# Reshaping a nanobody against a PAS domain-containing protein

The target is a PAS domain-containing protein from Alphaproteobacteria.

Target sequence: MTVPLSDNCRWNAVIGADTALTNKQAGRILAYWNDLRGDRMAPPRSEVDPLDLFDFLPHLAMIKTADRGGDFQFSLIGTGLSKIYGLVTRQMVSQVDCWEPTREALEEGLRLCAAAKAPVHGEWGRMKTLKNVDVDIEVVLLPISEDGAEVSRILGFHIMEI

Starting nanobody, numbered sequentially along the chain: QVQLQESGGGLVQAGGSLRLSCTTSGLTLRYYGGSWFRQAPGEEREFVGAIRSGSGKTDYADSVKGRFTISRDNAKNTFYLQMNSLKTEDTAVYYCAADKIGGSRIESLYDYWGQGTQVTVSS

Structure prediction before any mutation:
């Protein structure tokens, strides 16, 4: 399931857990998540060990589902993401004061991930940083579930090209 | 500049034990995970086991579970594969591999590979 956000350069897509992604770092994060979950829909938060992801932490965010998947809240945000979203720990994603198309791309990806209960791959070309610098963003959004039925959090990995 | 070098292969009788070493250089092993793969003649290379970079959590192929153990010594920049209760079907060239997370069965994710060491298990 692919949801275009603009013509050629902005989209989110539901992907399979064993999808071969061209970007090797995105592929590593997807493989890590898939190994944790095994046969379950998604792993619980407790199985995500930040020491396994040490070199990737600046590019990661953990985002709680809220309002039964109608909104989302940053619970953890890597230091490298502040140029895109700002200092947003504990903020609702809908209230983040960043470049609006970037916020909208994230919101759509999060809603898609929570509804599909599956990984989402996104490519968000021609976005802007808070300083109005052009950036291309690739994202992998990975569901986290405590009860095996509903998505409770989403692990987001961001790759940025300026 | 990164090199992985397997050692400890050889000939062993069925039921015996062998310990393979994978000595690394040009990387700081503490931040890498590792894996072992093997390839028998005429077969595809297959996953044996893996260890994650941070947590040290291990995973093993069903065919070796309970008999093989992966460990690491970060001070010596070395991964180990302890192989016990060896069977003739364990005969293969064994390869070690490393990447920033490790722990994966997916061989294409590993950045660095050794040249392999032969293990031959005789009946």
């Amino acid at each position: 399931m692919t949801v275009p956000l603009s013509d050629n350069c902005r989209w989110n897509a539901v992907i399979g857990a064993d999808t071969a992604l061209t970007n090797k770092q995105a592929g590593r994060i997807l493989a890590y998540w898939n190994d944790l979950r095994g046969d379950r829909m998604a792993p619980p938060r407790s199985e995500v060990d930040p020491l396994d992801l040490f070199d990737f932490l600046p590019h990661l965010a953990m985002i709680k589902t809220a309002d039964r998947g109608g909104d989302f809240q940053f619970s953890l945000i890597g230091t490298g993401l502040s140029k895109i979203y700002g200092l947003v720990t504990r903020q609702m994603v809908s209230q983040v004061d960043c470049w609006e198309p970037t916020r909208e791309a994230l919101e759509e990806g999060l809603r898609l991930c929570a509804a599909a209960k599956a990984p989402v791959h996104g490519e968000w070309g021609r976005m802007k940083t808070l300083k109005n610098v052009d950036v291309d963003i690739e994202v992998v959004l990975l569901p986290i579930s405590e009860d095996g039925a509903e998505v409770s959090r989403i692990l987001g990995f961001h790759i940025m090209e300026i | 500049q990164v090199q992985l070098q397997e050692s400890g292969g050889g000939l062993v009788q069925a039921g015996g034990s062998l310990r393979l070493s994978c000595t690394t250089s040009g990387l700081t092993l503490r931040y890498y995970g590792g894996s072992w793969f093997r390839q028998a003649p005429g077969e595809e290379r297959e996953f044996v086991g893996a260890i994650r970079s941070g947590s040290g959590k291990t995973d093993y192929a069903d065919s070796v579970k309970g008999r093989f153990t992966i460990s690491r010594d970060n001070a010596k920049n070395t991964f180990y594969l302890q192989m016990n209760s060896l069977k003739t079907e364990d005969t293969a060239v064994y390869y070690c591999a490393a990447d920033k997370i490790g722990g994966s069965r997916i061989e294409s994710l590993y950045d660095y590979w050794g040249q392999g060491t032969q293990v031959t298990v005789s009946s």

All structures and binding outcomes here are computational predictions, not experimental measurements.

## 1. D99E

The first variant carries D99E in the nanobody's CDR3, and it ranks better than the starting design. The original aspartate forms a salt bridge with R28, on a helix of the target. Glutamate keeps that bridge and also packs against the arginine, so its extra methylene probably improves the fit while preserving the charge pairing. The gain comes even though the binder's D59 now sits near the like-charged D35 of the target. This variant becomes the incumbent, the design on which the next substitution is made.

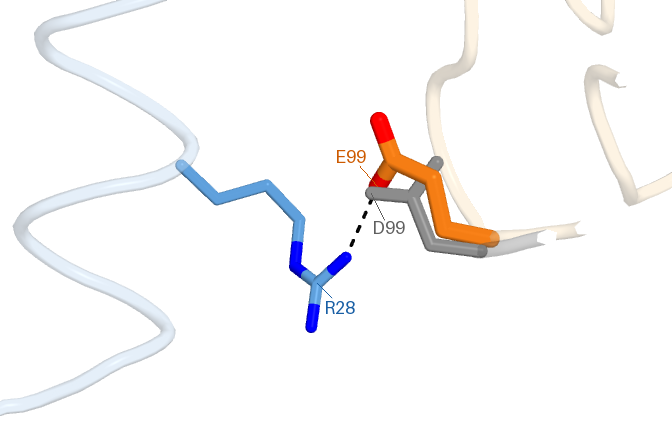
D99E beside target R28, with the old side chain in gray, the new one in orange and the target in blue. Dashes in these pictures mark polar contacts in a single prediction; some don't hold up in repeat predictions, and the text doesn't count them.

## 2. D111Y

With D111Y, also in CDR3, predicted binding is far weaker. In the incumbent, D111 makes salt bridges to both K24 and R28 of the target. Tyrosine is bulky and neutral, and cannot replace either bridge. The variant has no reliably modelled pose, so the missing charge is a plausible cause, but there are no new contacts to interpret. D111 stays.

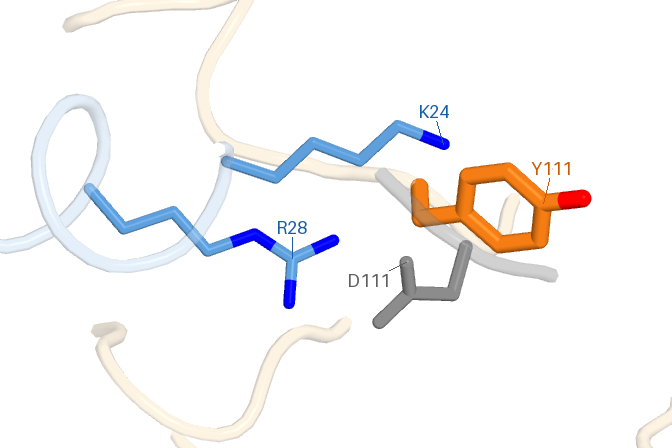
D111Y, shown with target residues K24 and R28.

## 3. R52L/G54M

The CDR2 pair R52L/G54M ranks worse than the incumbent. The binder's R52 lies against target Y32 and D52 and forms a salt bridge with target D35. Leucine preserves the packing but gives up the bridge. Methionine at position 54 keeps glycine's backbone hydrogen bond to target D52 and adds packing against that residue and its neighbor L51.

Three CDR3 contacts also disappear: E99's packing against target R28, K100's against target F56, and a backbone hydrogen bond between S108 and target K24. The added nonpolar contact apparently fails to cover these losses, though neither substitution can be blamed individually. Both are dropped.

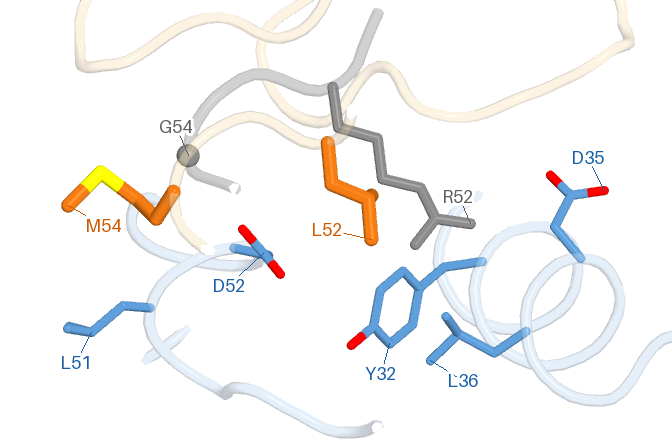
R52L/G54M among target residues Y32, D35, L36, L51 and D52.

## 4. I101V

Shortening a CDR3 side chain with I101V weakens predicted binding. I101 nestles among R28, Y32, L53 and F56 of the target, a largely hydrophobic patch. Valine reaches the same residues, so no lost partner explains the result. With one carbon fewer, it may simply fill the space less snugly. The incumbent keeps its isoleucine.

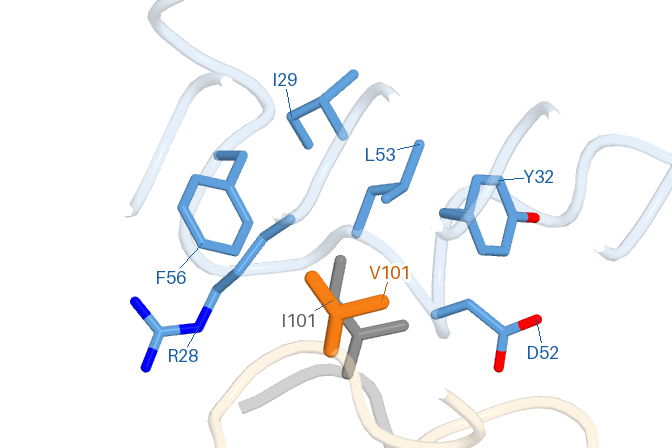
I101V with target residues R28, I29, Y32, D52, L53 and F56.

## 5. L29F

L29F, in CDR1, ranks better. Neither leucine nor phenylalanine has a lasting contact with the target here, and the only interface change is that the binder's Y31 stops packing against target F54. The contacts do not account for the improvement, although a larger side chain could alter how the loop settles. L29F joins D99E in the incumbent.

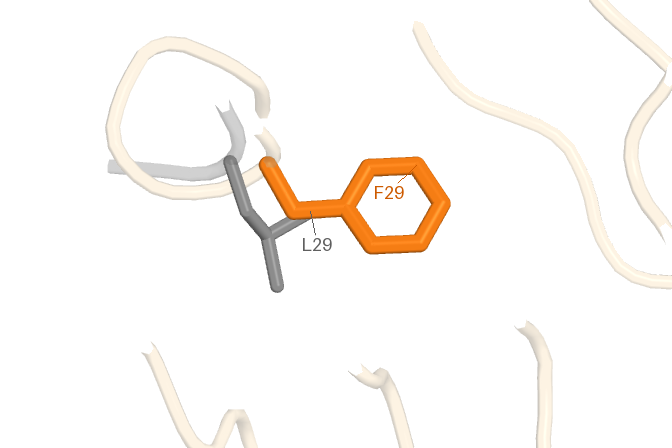
L29F, with no target residue near enough to be drawn.

## 6. S104I

Predicted binding falls sharply with S104I in CDR3. The serine has no consistent target partner in this incumbent, whereas isoleucine rests against target A31. An added contact is no explanation for so large a drop. One possibility is that the loop, with its present neighbors, cannot comfortably house a larger, branched side chain. The serine remains.

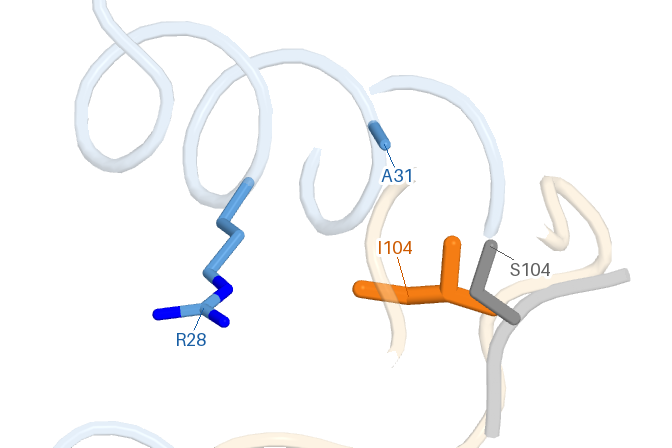
S104I near target residues R28 and A31.

## 7. I106D

Another CDR3 substitution, I106D, makes predicted binding stronger. The isoleucine only grazes target A31, and the aspartate holds no stable target contact at all. Nearby, the binder's S104 gains a hydrogen bond to target D35. Meanwhile K100 loses its packing against target F56, and S108 and L109 lose their backbone hydrogen bonds to target K24 and R28, respectively.

Replacing a little-used hydrophobic group with a polar one may let the loop sit more favorably, but these mixed changes leave the cause uncertain. The incumbent is now L29F/D99E/I106D.

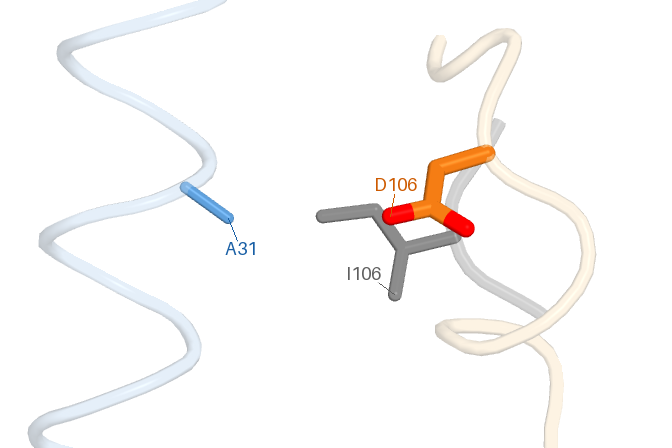
I106D next to target A31.

## 8. D111R

The charge reversal D111R ranks far worse. In the current incumbent, D111 forms a salt bridge with target K24. Arginine removes it and places a positive charge close to target R28. The binder's L109 also loses its packing against R28, although K100 regains contact with target F56. Together with the tyrosine variant, this suggests that the target's basic patch favors an acidic partner at position 111. The incumbent is unchanged.

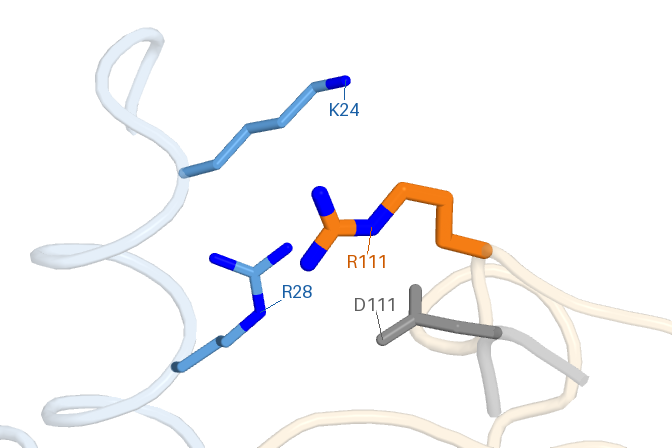
D111R alongside target residues K24 and R28.

## 9. L109I

L109I merely moves a branch point in a CDR3 side chain, yet predicted binding is much weaker. Leucine packs against target R28, while isoleucine exchanges that packing for a backbone hydrogen bond to the same residue. Elsewhere in the binder, K100 picks up contact with target F56, and D111 adds a salt bridge to R28. The lost packing may matter, but the contacts alone do not explain the size of the drop. The substitution is not kept.

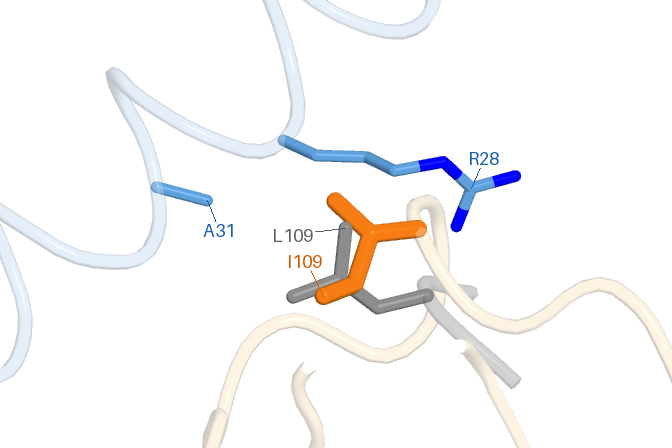
L109I with target residues R28 and A31.

## 10. S104I

S104I returns, now on the incumbent containing I106D, and ranks far worse. This time the serine has a hydrogen bond to target D35, which isoleucine trades for packing against target Y32. The binder also gains a backbone hydrogen bond from R105 to D35 and a salt bridge from D111 to target R28.

Losing the serine's bond cannot be the whole story, since S104I also fares badly in variant 6, where there is no such bond to lose. A poor fit within the surrounding loop would be consistent with both results. The incumbent stands.

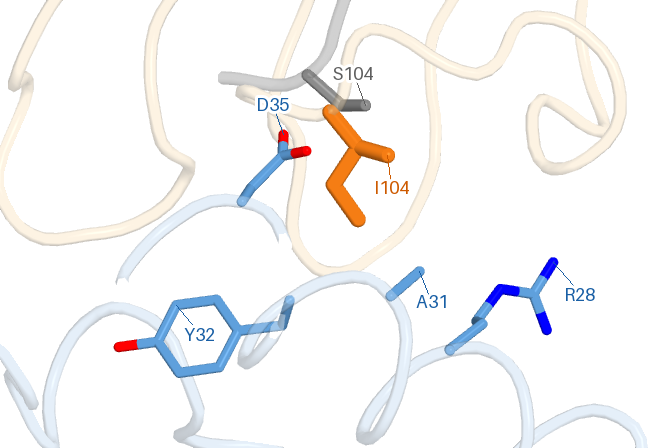
S104I among target residues R28, A31, Y32 and D35.

## 11. S104I/L109I

Made together, S104I/L109I ranks better than the incumbent, even though each substitution alone ranks far worse against that same design. In place of serine's hydrogen bond, I104 spreads across A31, Y32 and D35 of the target helix. I109 retains the packing that leucine had against target R28 and adds a backbone hydrogen bond to it.

Other binder residues adjust too. I101 reaches target I29, and R52 gains a salt bridge with target D35 while losing its packing against Y32. S53 gives up a hydrogen bond to the backbone of target D52, and D59 comes close to the like charge of D35.

The two isoleucines may support a seating of CDR3 that neither can sustain alone. The benefit belongs to the pair, and the single substitutions give no warning of it. Both are carried forward.

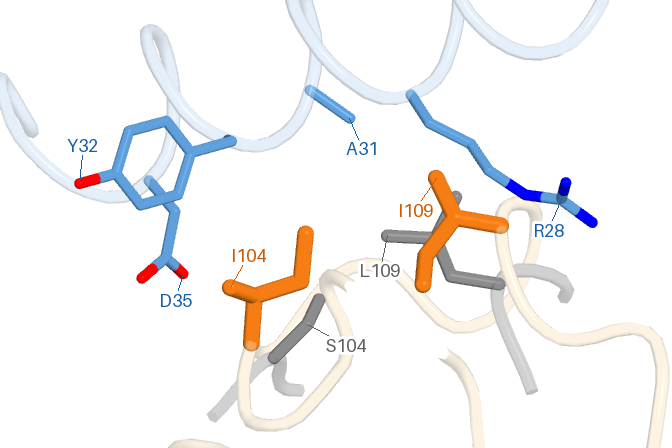
S104I/L109I with target residues R28, A31, Y32 and D35.

## 12. D106V

D106V gives weaker predicted binding. In the new incumbent, D106 lies against target A31, and valine does the same, so the contacts offer no explanation. Aspartate has now outranked both isoleucine and valine here, which hints that this position at the edge of the interface prefers a polar or charged group. D106 is retained.

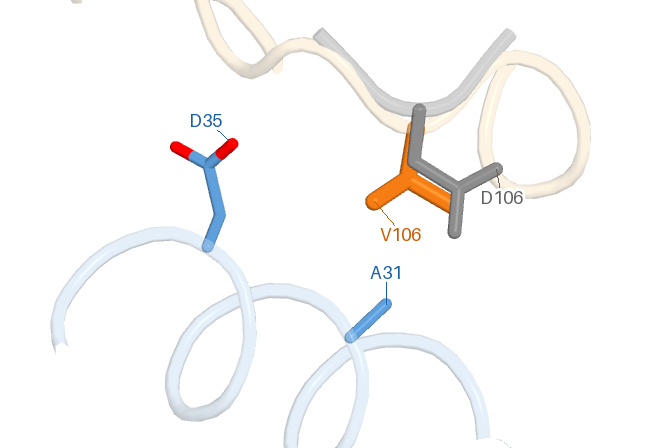
D106V near target residues A31 and D35.

## 13. R105L

The CDR3 variant R105L ranks far below the incumbent. R105 uses its backbone to hydrogen bond with target D35, something leucine could in principle also do. No dependable pose emerges for the variant, however, so its contacts are unknown. The arginine side chain may help maintain the loop's shape or complement the acidic surface nearby. It stays in place.

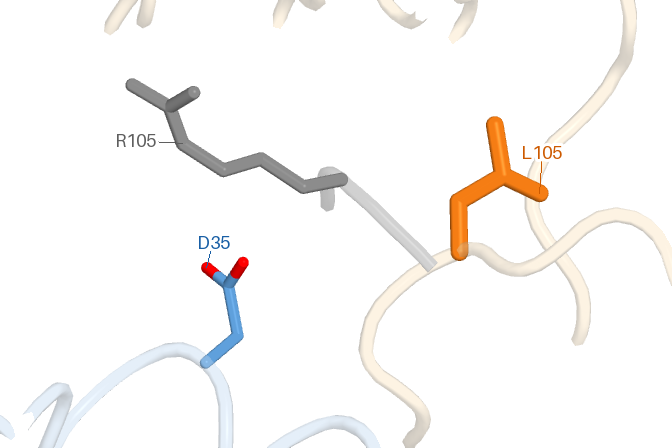
R105L laid onto the incumbent's pose, with target D35 drawn.

## 14. S53D/D111G

Pairing a CDR2 change with one in CDR3, S53D/D111G ranks worse. S53 only brushes target L51 and D52, while the new aspartate packs against D52, bringing acid next to acid. Glycine at position 111 abandons the salt bridges to target K24 and R28. The binder also loses D106's contact with target A31 and I109's backbone bond to R28, though K100 regains target F56.

The lost bridges fit the earlier results at position 111, but the two substitutions' effects cannot be separated here. Neither is adopted.

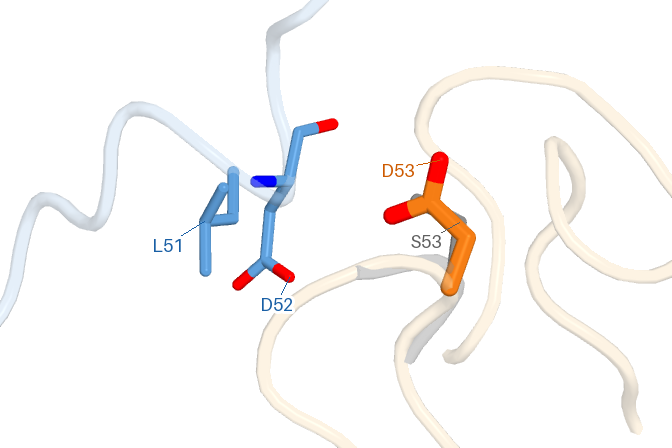
The S53D substitution beside target residues L51 and D52.

## 15. I109Y

Predicted binding is far weaker with I109Y. Tyrosine keeps isoleucine's packing and backbone hydrogen bond with target R28, and extends to target G27 and A31. Across the interface, however, the binder's R52 loses its salt bridges to target D35 and D52.

Some changes look helpful: R52 packs against target Y32, S53 bonds to the backbone of target D52, and R105 packs against target D35, which no longer has the binder's D59 close by. The large ring may shift the nanobody enough to trade valuable charge pairs for less useful contacts. I109 remains.

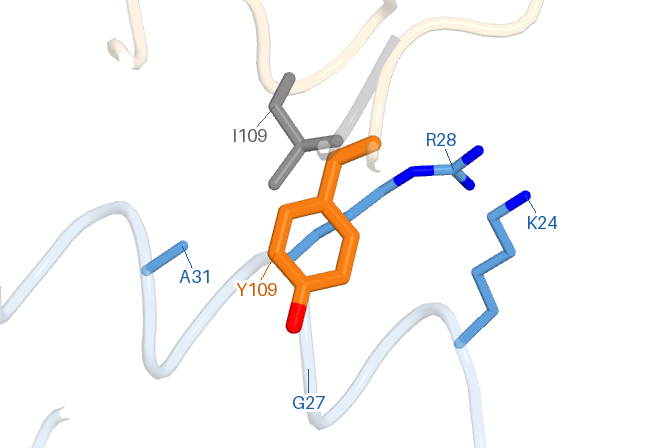
I109Y among target residues K24, G27, R28 and A31.

## 16. K100R/I109Q

The CDR3 combination K100R/I109Q ranks worse. K100 both packs against target D55 and forms a salt bridge with it, whereas arginine keeps only the bridge. Glutamine at position 109 preserves the backbone bond to target R28, but its packing moves from R28 to A31. Elsewhere in the binder, R52 loses its bridge to target D52 and D106 leaves target A31, while S53 gains a bond to the backbone of D52. Poorer packing at either substituted position could contribute, and both changes are discarded.

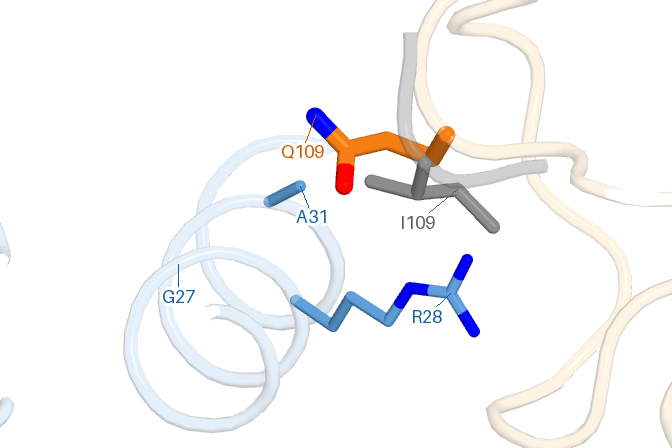
The I109Q substitution with target residues G27, R28 and A31.

## The final design

The best design is variant 11, which carries L29F/D99E/S104I/I106D/L109I. It ranks far better than the starting nanobody, and its interface is modelled with confidence.

Final sequence: QVQLQESGGGLVQAGGSLRLSCTTSGLTFRYYGGSWFRQAPGEEREFVGAIRSGSGKTDYADSVKGRFTISRDNAKNTFYLQMNSLKTEDTAVYYCAAEKIGGIRDESIYDYWGQGTQVTVSS

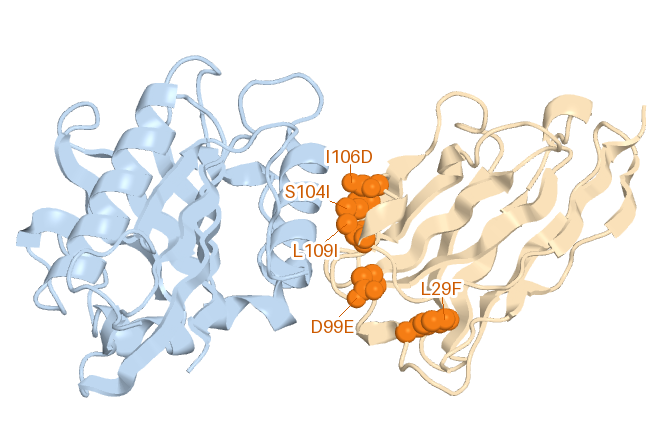
The final complex, with the target in pale blue, the binder in pale orange and the side chains that differ from the start as orange spheres.

## What this target wants from a binder

The predictions favor a hydrophobic center flanked by complementary charges. At the center, the binder's I101 meets target R28, I29, Y32, L53 and F56, and the smaller valine does less well. Isoleucines at binder positions 104 and 109 extend the packing along the target helix, but help only when introduced together.

The target's basic residues call for acids: glutamate at binder position 99 for R28, and aspartate at 111 for K24 and R28. Its acidic residues pair with bases, D55 with the binder's K100, and D35 and D52 with the binder's R52. Hydrogen bonds from G54 and S55 to target D52, and from the R105 backbone to target D35, complete the arrangement. Phenylalanine at binder position 29 and aspartate at 106 are also favored, for less clear reasons.

The predictions argue against removing or reversing the binder's charge at 111, placing tyrosine at 109, or putting the tested hydrophobic residues at 105 and 106. In these models, extra packing that comes at the cost of R52's salt bridges is a poor trade.